# Nanobody variants against CutA from Comamonadaceae

The target was the divalent-cation tolerance protein CutA from Comamonadaceae, represented by a sequence that may cover only one domain.

Target sequence: MEDREQLEILTVTTAVGSRPDAEKLARAVIDARLAACVQLDAGLVSIYRWQGQVCEETEIRLTLKTIPEAEPALRTFLGAQHPYDVPQYTCWRAIASPDYAHWVRGEVVMPAGA

Starting nanobody sequence: EVQLVESGGRLVRTGGSLRLSCAASGFGFRILYMGWFRQAPGKEREVVAAINARDDVTWHADFVKGRFTISRDNAKNTVYLQMNSLKPEDTAVYYCAARALSETSHPRGPSLYWGQGTQVTVSS

This is the structural model for those sequences.
């Protein structure tokens, strides 16, 4: 109970334009051990303004479950490999159930220099 | 537009060391991330290491952990890959890549610029 930090996980979201891109990025993150889980949500519609025009695009959301200590390495990894010029990267800390937090922490490997 | 030029690839013996360089040039851009990738004959290109140009946070692939180190110089337009304890399986063409923004960048546009590659060959 005193180790509240051990119950914290980090949720990170990003989005890509196609299922092949989503699966490739998700597998790369899992293979790099930078997240314990990557969830893919299809059917996302993004409405945004670009150069004075309102744009509408379909996307696939990736939701990554990782730990706060891995955030700098994960951000750098995604920044180097994401298919977009200006990719979404948003994150927040959450308290997870003890068994889930333990599993997440056990699956994530902190890279050298992180 | 960004141009990337790699240099430093050559033949070295197993256990040897080598330093690759990649110089970025051009106007009207800001580099966000740089990385090194490699491609051995008959294999897919794979990421070796990456660096965030803003805060120099790095990432290295497990197969090079403890042997290779990505870094940047203070001018922040050149990235290096220091390669130690080289093995024959490190033989590949090494490519530099950069994610760069310009005033013409689009949120969903093509994201990476690539160099021409430099050959590293590790003999027994």
């Amino acid at each position: 109970m005193e180790d509240r930090e051990q119950l914290e996980i980090l949720t990170v979201t990003t989005a890509v334009g196609s299922r092949p891109d989503a699966e490739k990025l998700a597998r790369a993150v899992i293979d790099a051990r930078l997240a314990a889980c990557v969830q893919l949500d299809a059917g996302l519609v993004s409405i945004y303004r670009w150069q004075g025009q309102v744009c509408e695009e379909t996307e696939i959301r990736l939701t990554l479950k990782t730990i706060p200590e891995a955030e700098p390495a994960l951000r750098t990894f995604l920044g180097a490999q994401h298919p977009y010029d200006v990719p979404q990267y948003t994150c927040w800390r959450a308290i997870a159930s003890p068994d889930y937090a333990h599993w997440v922490r056990g699956e994530v490997v902190m890279p050298a220099g992180a | 537009e960004v141009q990337l030029v790699e240099s430093g690839g050559r033949l070295v013996r197993t256990g040897g060391s080598l330093r690759l360089s990649c110089a970025a040039s051009g106007f009207g851009f800001r580099i966000l991330y740089m990385g090194w990738f490699r491609q051995a004959p008959g294999k897919e290109r794979e990421v070796v290491a990456a660096i965030n140009a803003r805060d120099d946070v790095t990432w290295h692939a497990d197969f090079v952990k403890g042997r290779f180190t990505i870094s940047r110089d203070n001018a922040k337009n050149t990235v290096y890959l220091q390669m130690n304890s080289l093995k024959p399986e490190d033989t590949a063409v090494y490519y530099c890549a950069a994610r760069a923004l310009s005033e013409t960048s689009h949120p969903r546009g093509p994201s990476l610029y690539w160099g021409q590659g430099t050959q590293v060959t590790v003999s027994s």

The site spanned helical residues of the target (A32, P72, A73 and R75 through Q81), strand residues (Y48, W50 and E57 through E59) and loop residues (L34, Q51, H82 through P87, P111, A112 and A114). Numbering is sequential along each chain and follows no antibody scheme.

All structures and binding effects described here were predicted by computation, and none was measured. A script chose the replacements, and each trial was built on the running best and compared with it. The first running best was the starting nanobody, which could not be placed on the target with confidence.

## Trial 1: S105H

The replacement S105H, in the binder's CDR3, decreased predicted affinity. A small hydroxyl side chain gave way to a larger imidazole ring. Neither design had a reliable pose, so contacts could not explain the loss, and serine stayed.

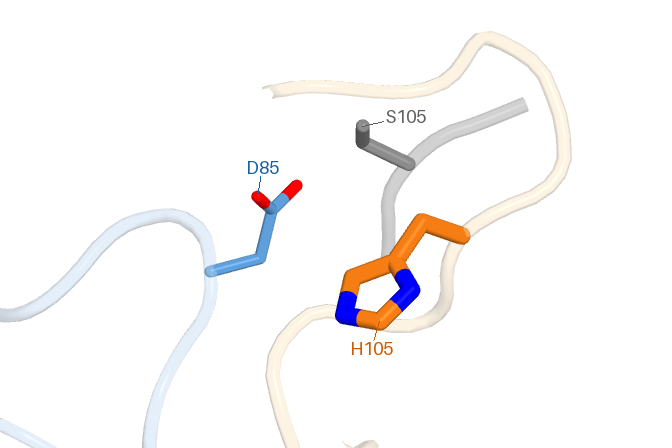
S105H beside target D85, with the old side chain in gray, the new one in orange and the target in blue. Only one of the repeated predictions is pictured each time, with dashes for its possible hydrogen bonds; the text counts only contacts that most of the models share.

## Trial 2: S111F

With S111F in CDR3, predicted affinity decreased. Phenylalanine needs far more space than serine, and the loop may have lacked room for it. With both poses uncertain, that was only an inference. The replacement was dropped.

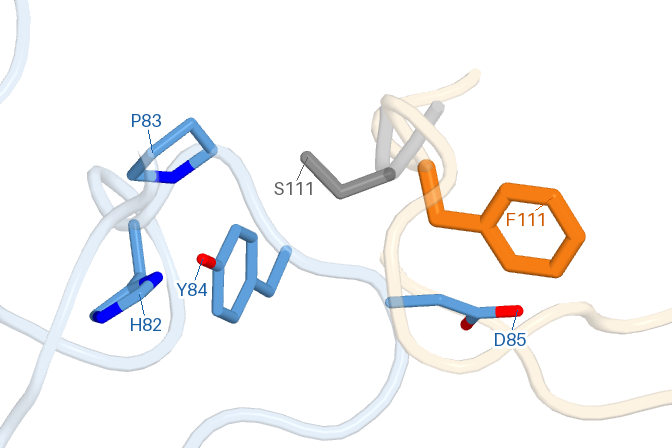
S111F with target H82, P83, Y84 and D85.

## Trial 3: P107Y

P107Y in CDR3 lowered predicted affinity and was not kept. Proline restricts the backbone, so exchanging it for tyrosine could have loosened the loop, although no dependable contacts were available to support this.

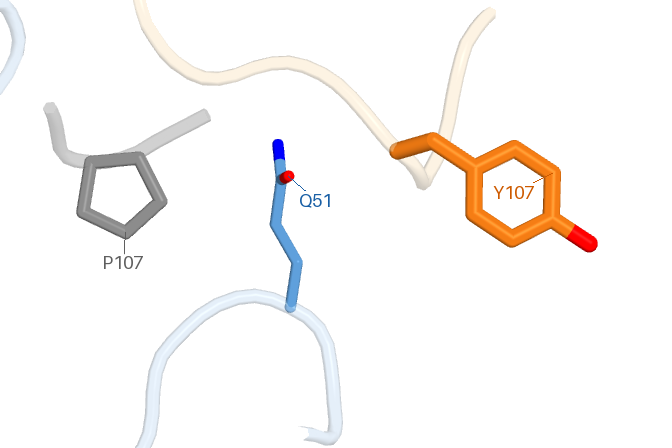
P107Y with target Q51, the old binder overlaid on the new pose.

## Trial 4: N52E

In CDR2, N52E brought a decrease in predicted affinity. Glutamate lengthened the side chain and added a negative charge. The binder's placement remained unresolved, leaving the cause open, and asparagine was retained.

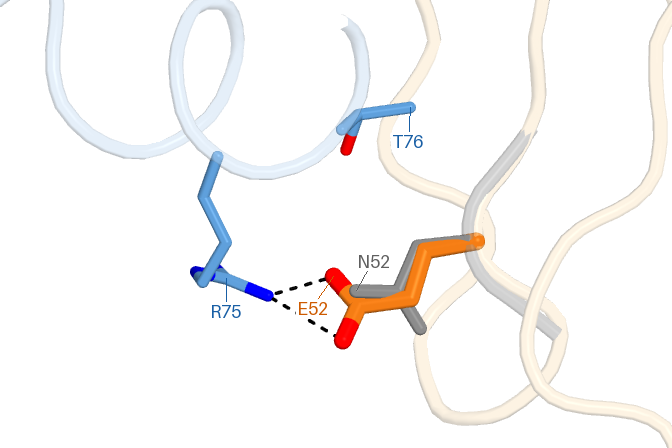
N52E with target R75 and T76.

## Trial 5: I31T

After I31T in CDR1, predicted affinity fell below that of the running best. Threonine preserved isoleucine's branching near the backbone but was smaller and more polar. Neither complex was certain enough to link this to the interface, and the variant was set aside.

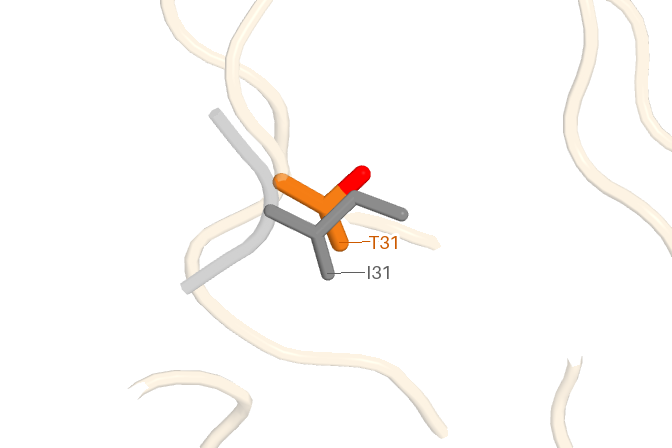
I31T, with no target residue close enough to be drawn.

## Trial 6: D55W

The CDR2 replacement D55W decreased predicted affinity. It removed a negative charge and introduced a large aromatic ring. Without a trustworthy pose, the two effects could not be told apart. Aspartate stayed.

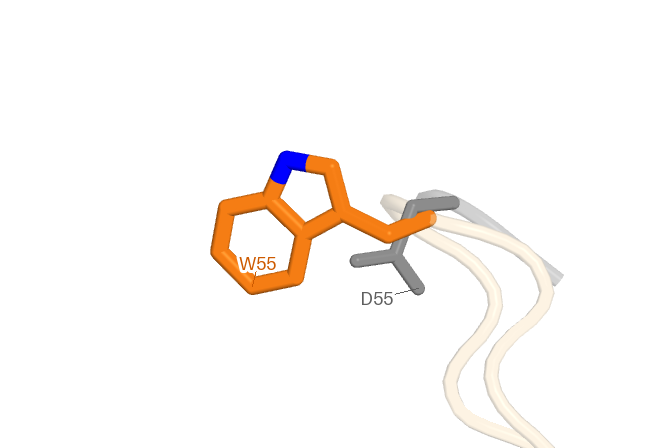
D55W, with the old binder overlaid on the new pose and no target residue near enough to show.

## Trial 7: R99M

R99M in CDR3 gave a lower predicted affinity and was discarded. Methionine offered a long, flexible chain without arginine's charge or side-chain hydrogen-bond donors. Their loss may have mattered, but neither design settled into a convincing position.

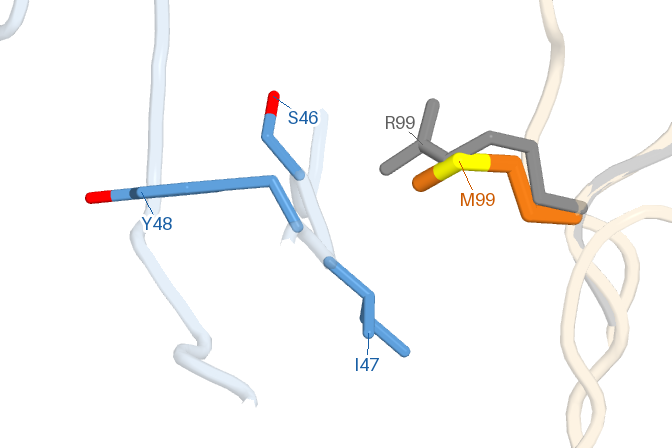
R99M with target S46, I47 and Y48, the old binder overlaid on the new pose.

## Trial 8: R108L and P110M

Made together in CDR3, R108L and P110M decreased predicted affinity. The pair exchanged a positive charge and a backbone restraint for two hydrophobic side chains. The poses were uncertain and neither replacement was isolated, so the cause remained unknown. Both were dropped.

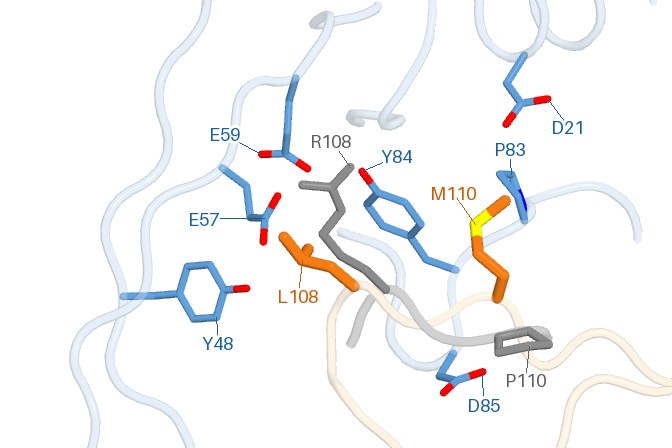
R108L and P110M with target D21, Y48, E57, E59, P83, Y84 and D85.

## Trial 9: L112N

L112N in CDR3 left predicted affinity about the same. A hydrophobic side chain became a polar one of similar size, but a tie between two poorly placed binders said little about the position. The starting design remained the running best.

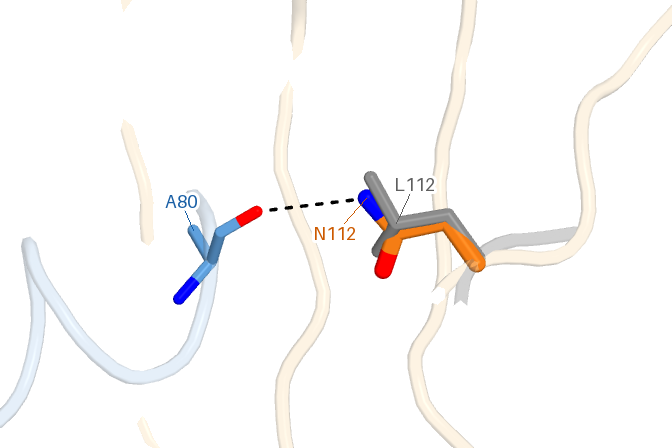
L112N with target A80.

## Trial 10: T58R and H106W

When T58R in CDR2 was combined with H106W in CDR3, predicted affinity decreased. Both side chains grew, and position 58 gained a positive charge. No reliable contacts showed which change was responsible, and neither was carried forward.

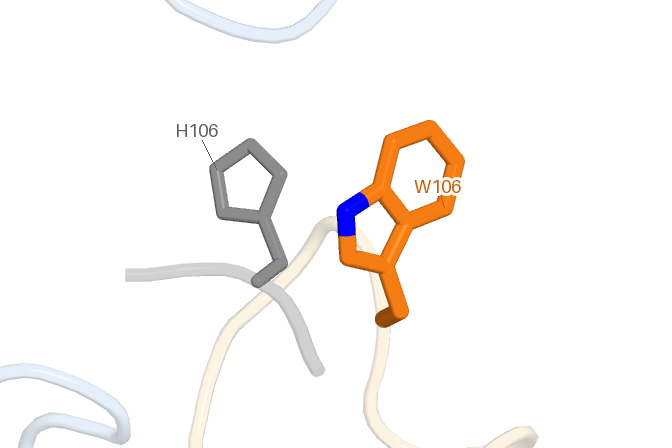
H106W, with the old binder overlaid on the new pose and no target residue within drawing range.

## Trial 11: H106K

H106K in CDR3 reduced predicted affinity. A flexible, charged chain took the place of the histidine ring. The ring's shape or hydrogen bonding may have been preferred, though the binding geometry was still in doubt. The running best did not change.

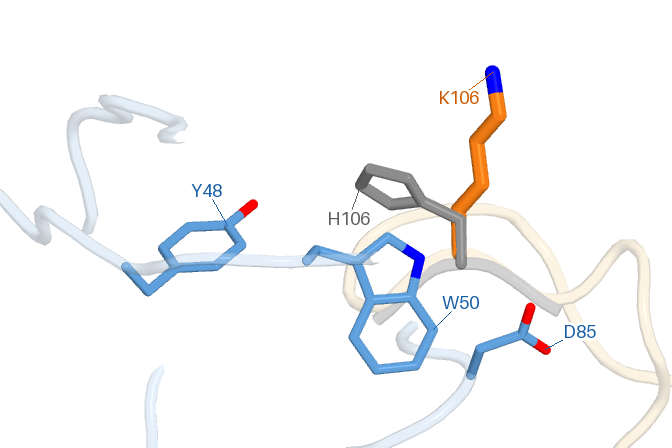
H106K with target Y48, W50 and D85.

## Trial 12: S111G

With S111G in CDR3, predicted affinity increased greatly. Whereas the serine design had no reliable placement, this variant took up a defined pose, in which the backbone of binder G111 formed a hydrogen bond to target D85.

Glycine has no side chain and can adopt backbone angles that are costly for other residues. Either property could have let CDR3 settle against the target loop around D85, which would also fit the poorer results with serine and phenylalanine. The S111G variant became the running best.

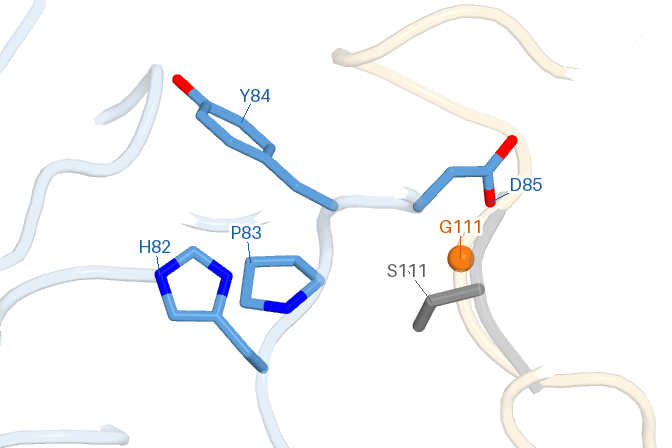
S111G with target H82, P83, Y84 and D85.

## Trial 13: V57W and R108Y

Pairing V57W in CDR2 with R108Y in CDR3 caused a large decrease in predicted affinity. In the running best, binder V57 rested against target P72 and made a backbone hydrogen bond to target T76. Binder R108 lay against target E57 and Y84, with a hydrogen bond to the latter.

The variant could no longer be positioned reliably. Tryptophan may have been too large for the valine's place, or tyrosine a poor substitute for a flexible, positive side chain beside a glutamate. The trial could not separate these possibilities, and both replacements were dropped.

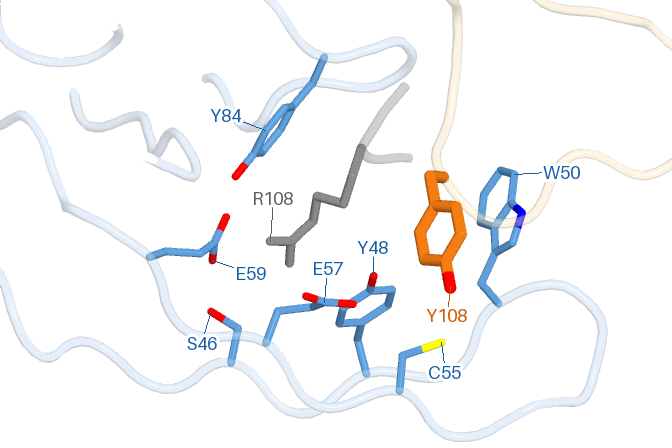
R108Y with target S46, Y48, W50, C55, E57, E59 and Y84, the variant overlaid on the earlier design's pose.

## Trial 14: R99K and E103N

The CDR3 replacements R99K and E103N together decreased predicted affinity. Binder R99 had hydrogen-bonded to the backbone of target G79, H82 and Y84 while pressing against H82 and P87. Lysine kept those hydrogen bonds, but its packing shifted to target D85. Meanwhile, the backbone hydrogen bond from binder E103 to target Q51 gave way to a glancing contact from N103.

Arginine's flat guanidinium group may have fitted the target loop better than lysine's compact amine, but the lost bond to Q51 could equally have contributed. Neither replacement was kept.

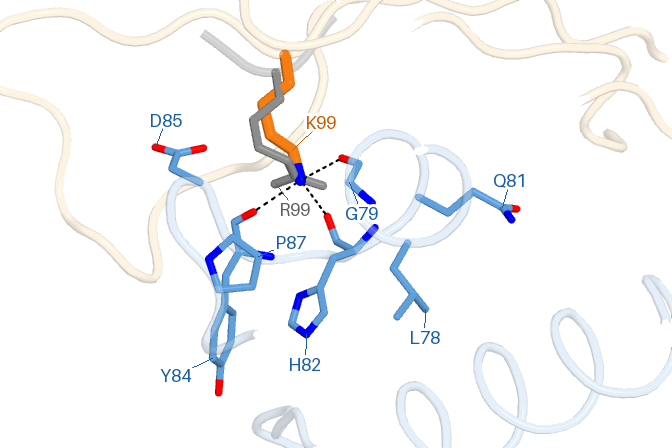
R99K with target L78, G79, Q81, H82, Y84, D85 and P87.

## Trial 15: N52D and S102T

With N52D in CDR2 and S102T in CDR3, predicted affinity increased. Binder N52 had only grazed target R75 and T76, whereas D52 formed a salt bridge with R75. Position 102 made no consistent target contact as either serine or threonine.

The salt bridge was the likelier explanation, since aspartate added a complementary charge with little change in size, but no variant isolated it. Glutamate at position 52 had lowered predicted affinity, perhaps because it was too long or because that binder lacked G111 and a defined pose. Both N52D and S102T joined S111G in the running best.

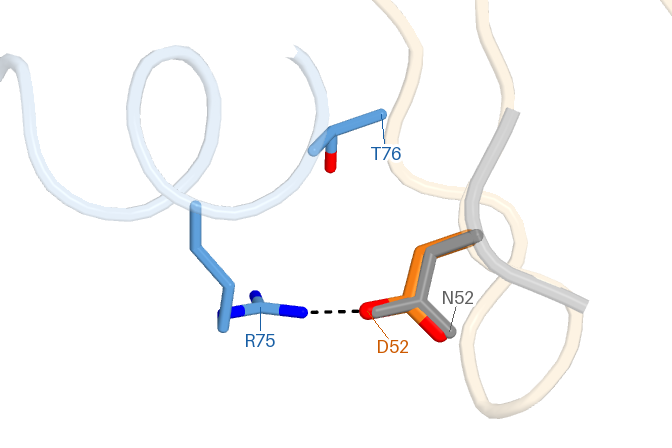
N52D with target R75 and T76.

## Trial 16: G111Y

G111Y in CDR3 sharply decreased predicted affinity. The glycine backbone had hydrogen-bonded to target D85, but with tyrosine the whole pose became uncertain. Serine, phenylalanine and tyrosine had now all been accompanied by unresolved poses, suggesting that this position needed glycine's small size or backbone freedom. G111 was retained.

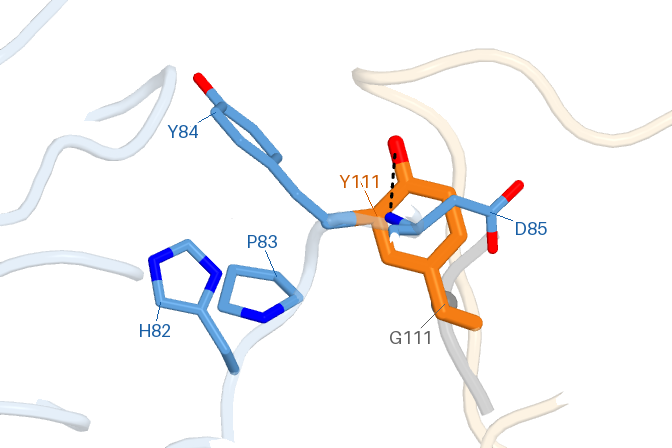
G111Y with target H82, P83, Y84 and D85.

## Trial 17: R99K and L112K

Introducing R99K and L112K into CDR3 lowered predicted affinity. Binder K99 again preserved the hydrogen bonds to the backbone of target G79, H82 and Y84, and again lost arginine's packing against H82 and P87. At binder position 112, leucine's nonpolar contact with target A80 was exchanged for a hydrogen bond from lysine to the A80 backbone.

Hydrogen bonding apparently did not make up for the lost packing. Both variants containing R99K had fared worse, which pointed toward a preference for arginine, although each carried a second replacement. The running best stood.

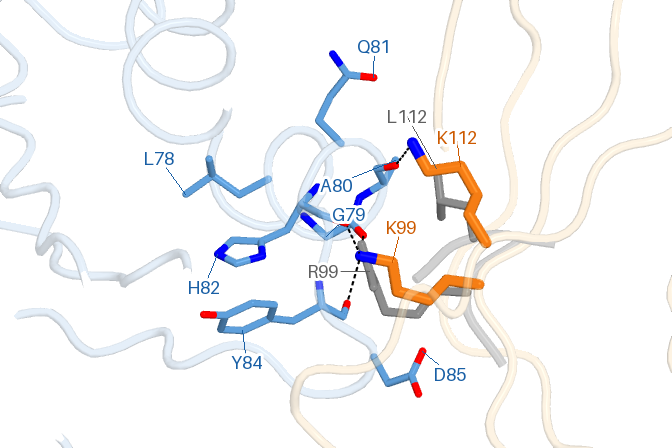
R99K and L112K with target L78, G79, A80, Q81, H82, Y84 and D85.

## Trial 18: M34N

In CDR1, M34N increased predicted affinity. Methionine and asparagine each made only marginal contact with target A80, so the direct contacts did not explain the gain. Elsewhere, binder A50 came to rest against target T76, and binder L112 against target Q81.

The smaller residue may have allowed the nanobody to seat itself a little differently on the target helix. M34N was carried into the running best.

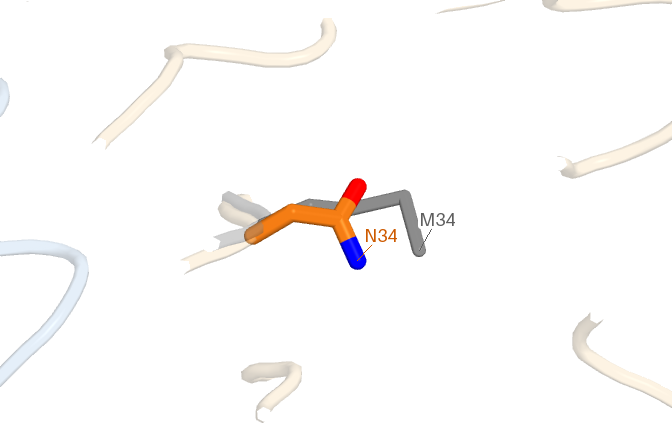
M34N, with no target residue close enough to be drawn.

## Trial 19: R30I

After R30I in CDR1, predicted affinity was essentially unchanged. Neither arginine nor isoleucine engaged the target consistently, which probably explained why so large a chemical change mattered so little. The running best kept R30.

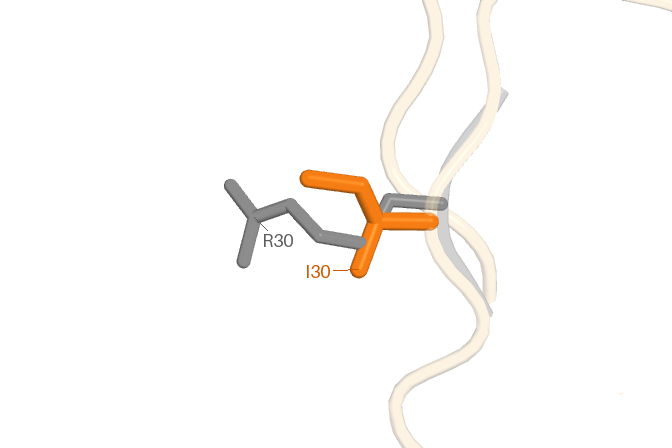
R30I, with no target residue near enough to show.

## The overall best: M34N, N52D, S102T and S111G

The highest-ranked design carried M34N, N52D, S102T and S111G. Its predicted affinity was far above that of the starting nanobody, and its interface was modelled with moderate confidence.

Final nanobody sequence: EVQLVESGGRLVRTGGSLRLSCAASGFGFRILYNGWFRQAPGKEREVVAAIDARDDVTWHADFVKGRFTISRDNAKNTVYLQMNSLKPEDTAVYYCAARALTETSHPRGPGLYWGQGTQVTVSS

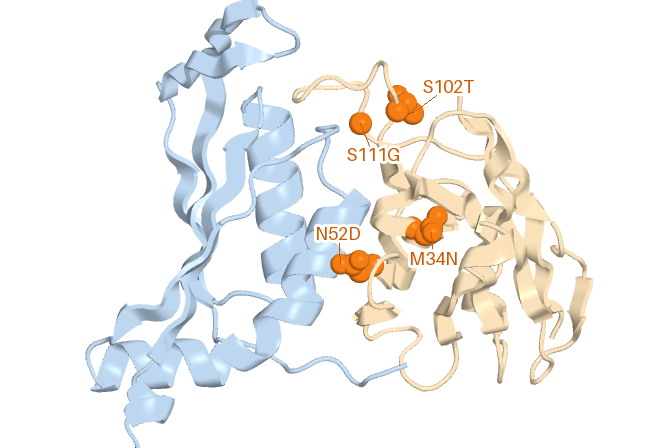
The whole final complex, with the target in pale blue, the binder in pale orange and the side chains that differ from the start as orange spheres.

## What the predictions favored against CutA

The predictions favored a CDR3 fitted closely to the target loop from H82 to P87. The clearest preference was for glycine at binder position 111, whose backbone bonded to target D85. Arginine appeared to suit position 99, where it combined hydrogen bonds to the backbone of target G79, H82 and Y84 with packing against G79, D85 and P87 in the final design.

Binder S105, H106 and P107 used their backbones for hydrogen bonds across target W50, D85 and V86, while H106 and P107 also lay against the aromatic target residues Y48 and W50. Binder R108 reached target E57 and Y84, and L112 supplied a hydrophobic contact with target A80 and Q81. No replacement at these positions improved predicted affinity, though most were tried in pairs or without a reliable pose.

On the helical side, the modelled interface favored short acidic side chains at binder positions 52 and 55, both forming salt bridges with target R75. Small nonpolar residues, binder A50 and V57, met target T76 and P72 respectively. The aromatic binder residue Y33 covered target T76, G79 and A80, and binder W59 covered target A32, L34 and F77. From the framework, F37 and V47 met target Q81, V47 also touched F77, and H60 and T69 met target A114. Binder Y33, A50, W59 and these framework residues were never varied, so their roles were inferred from the structure alone. At the edge of the interface, asparagine was preferred to methionine at binder position 34.

The predictions argued most strongly against adding a side chain at binder position 111. With less certainty, they also discouraged large aromatics at positions 55, 57 and 108, disturbing the S105 to P107 segment, and giving up the packing of R99 or L112, even when the new residue could form hydrogen bonds.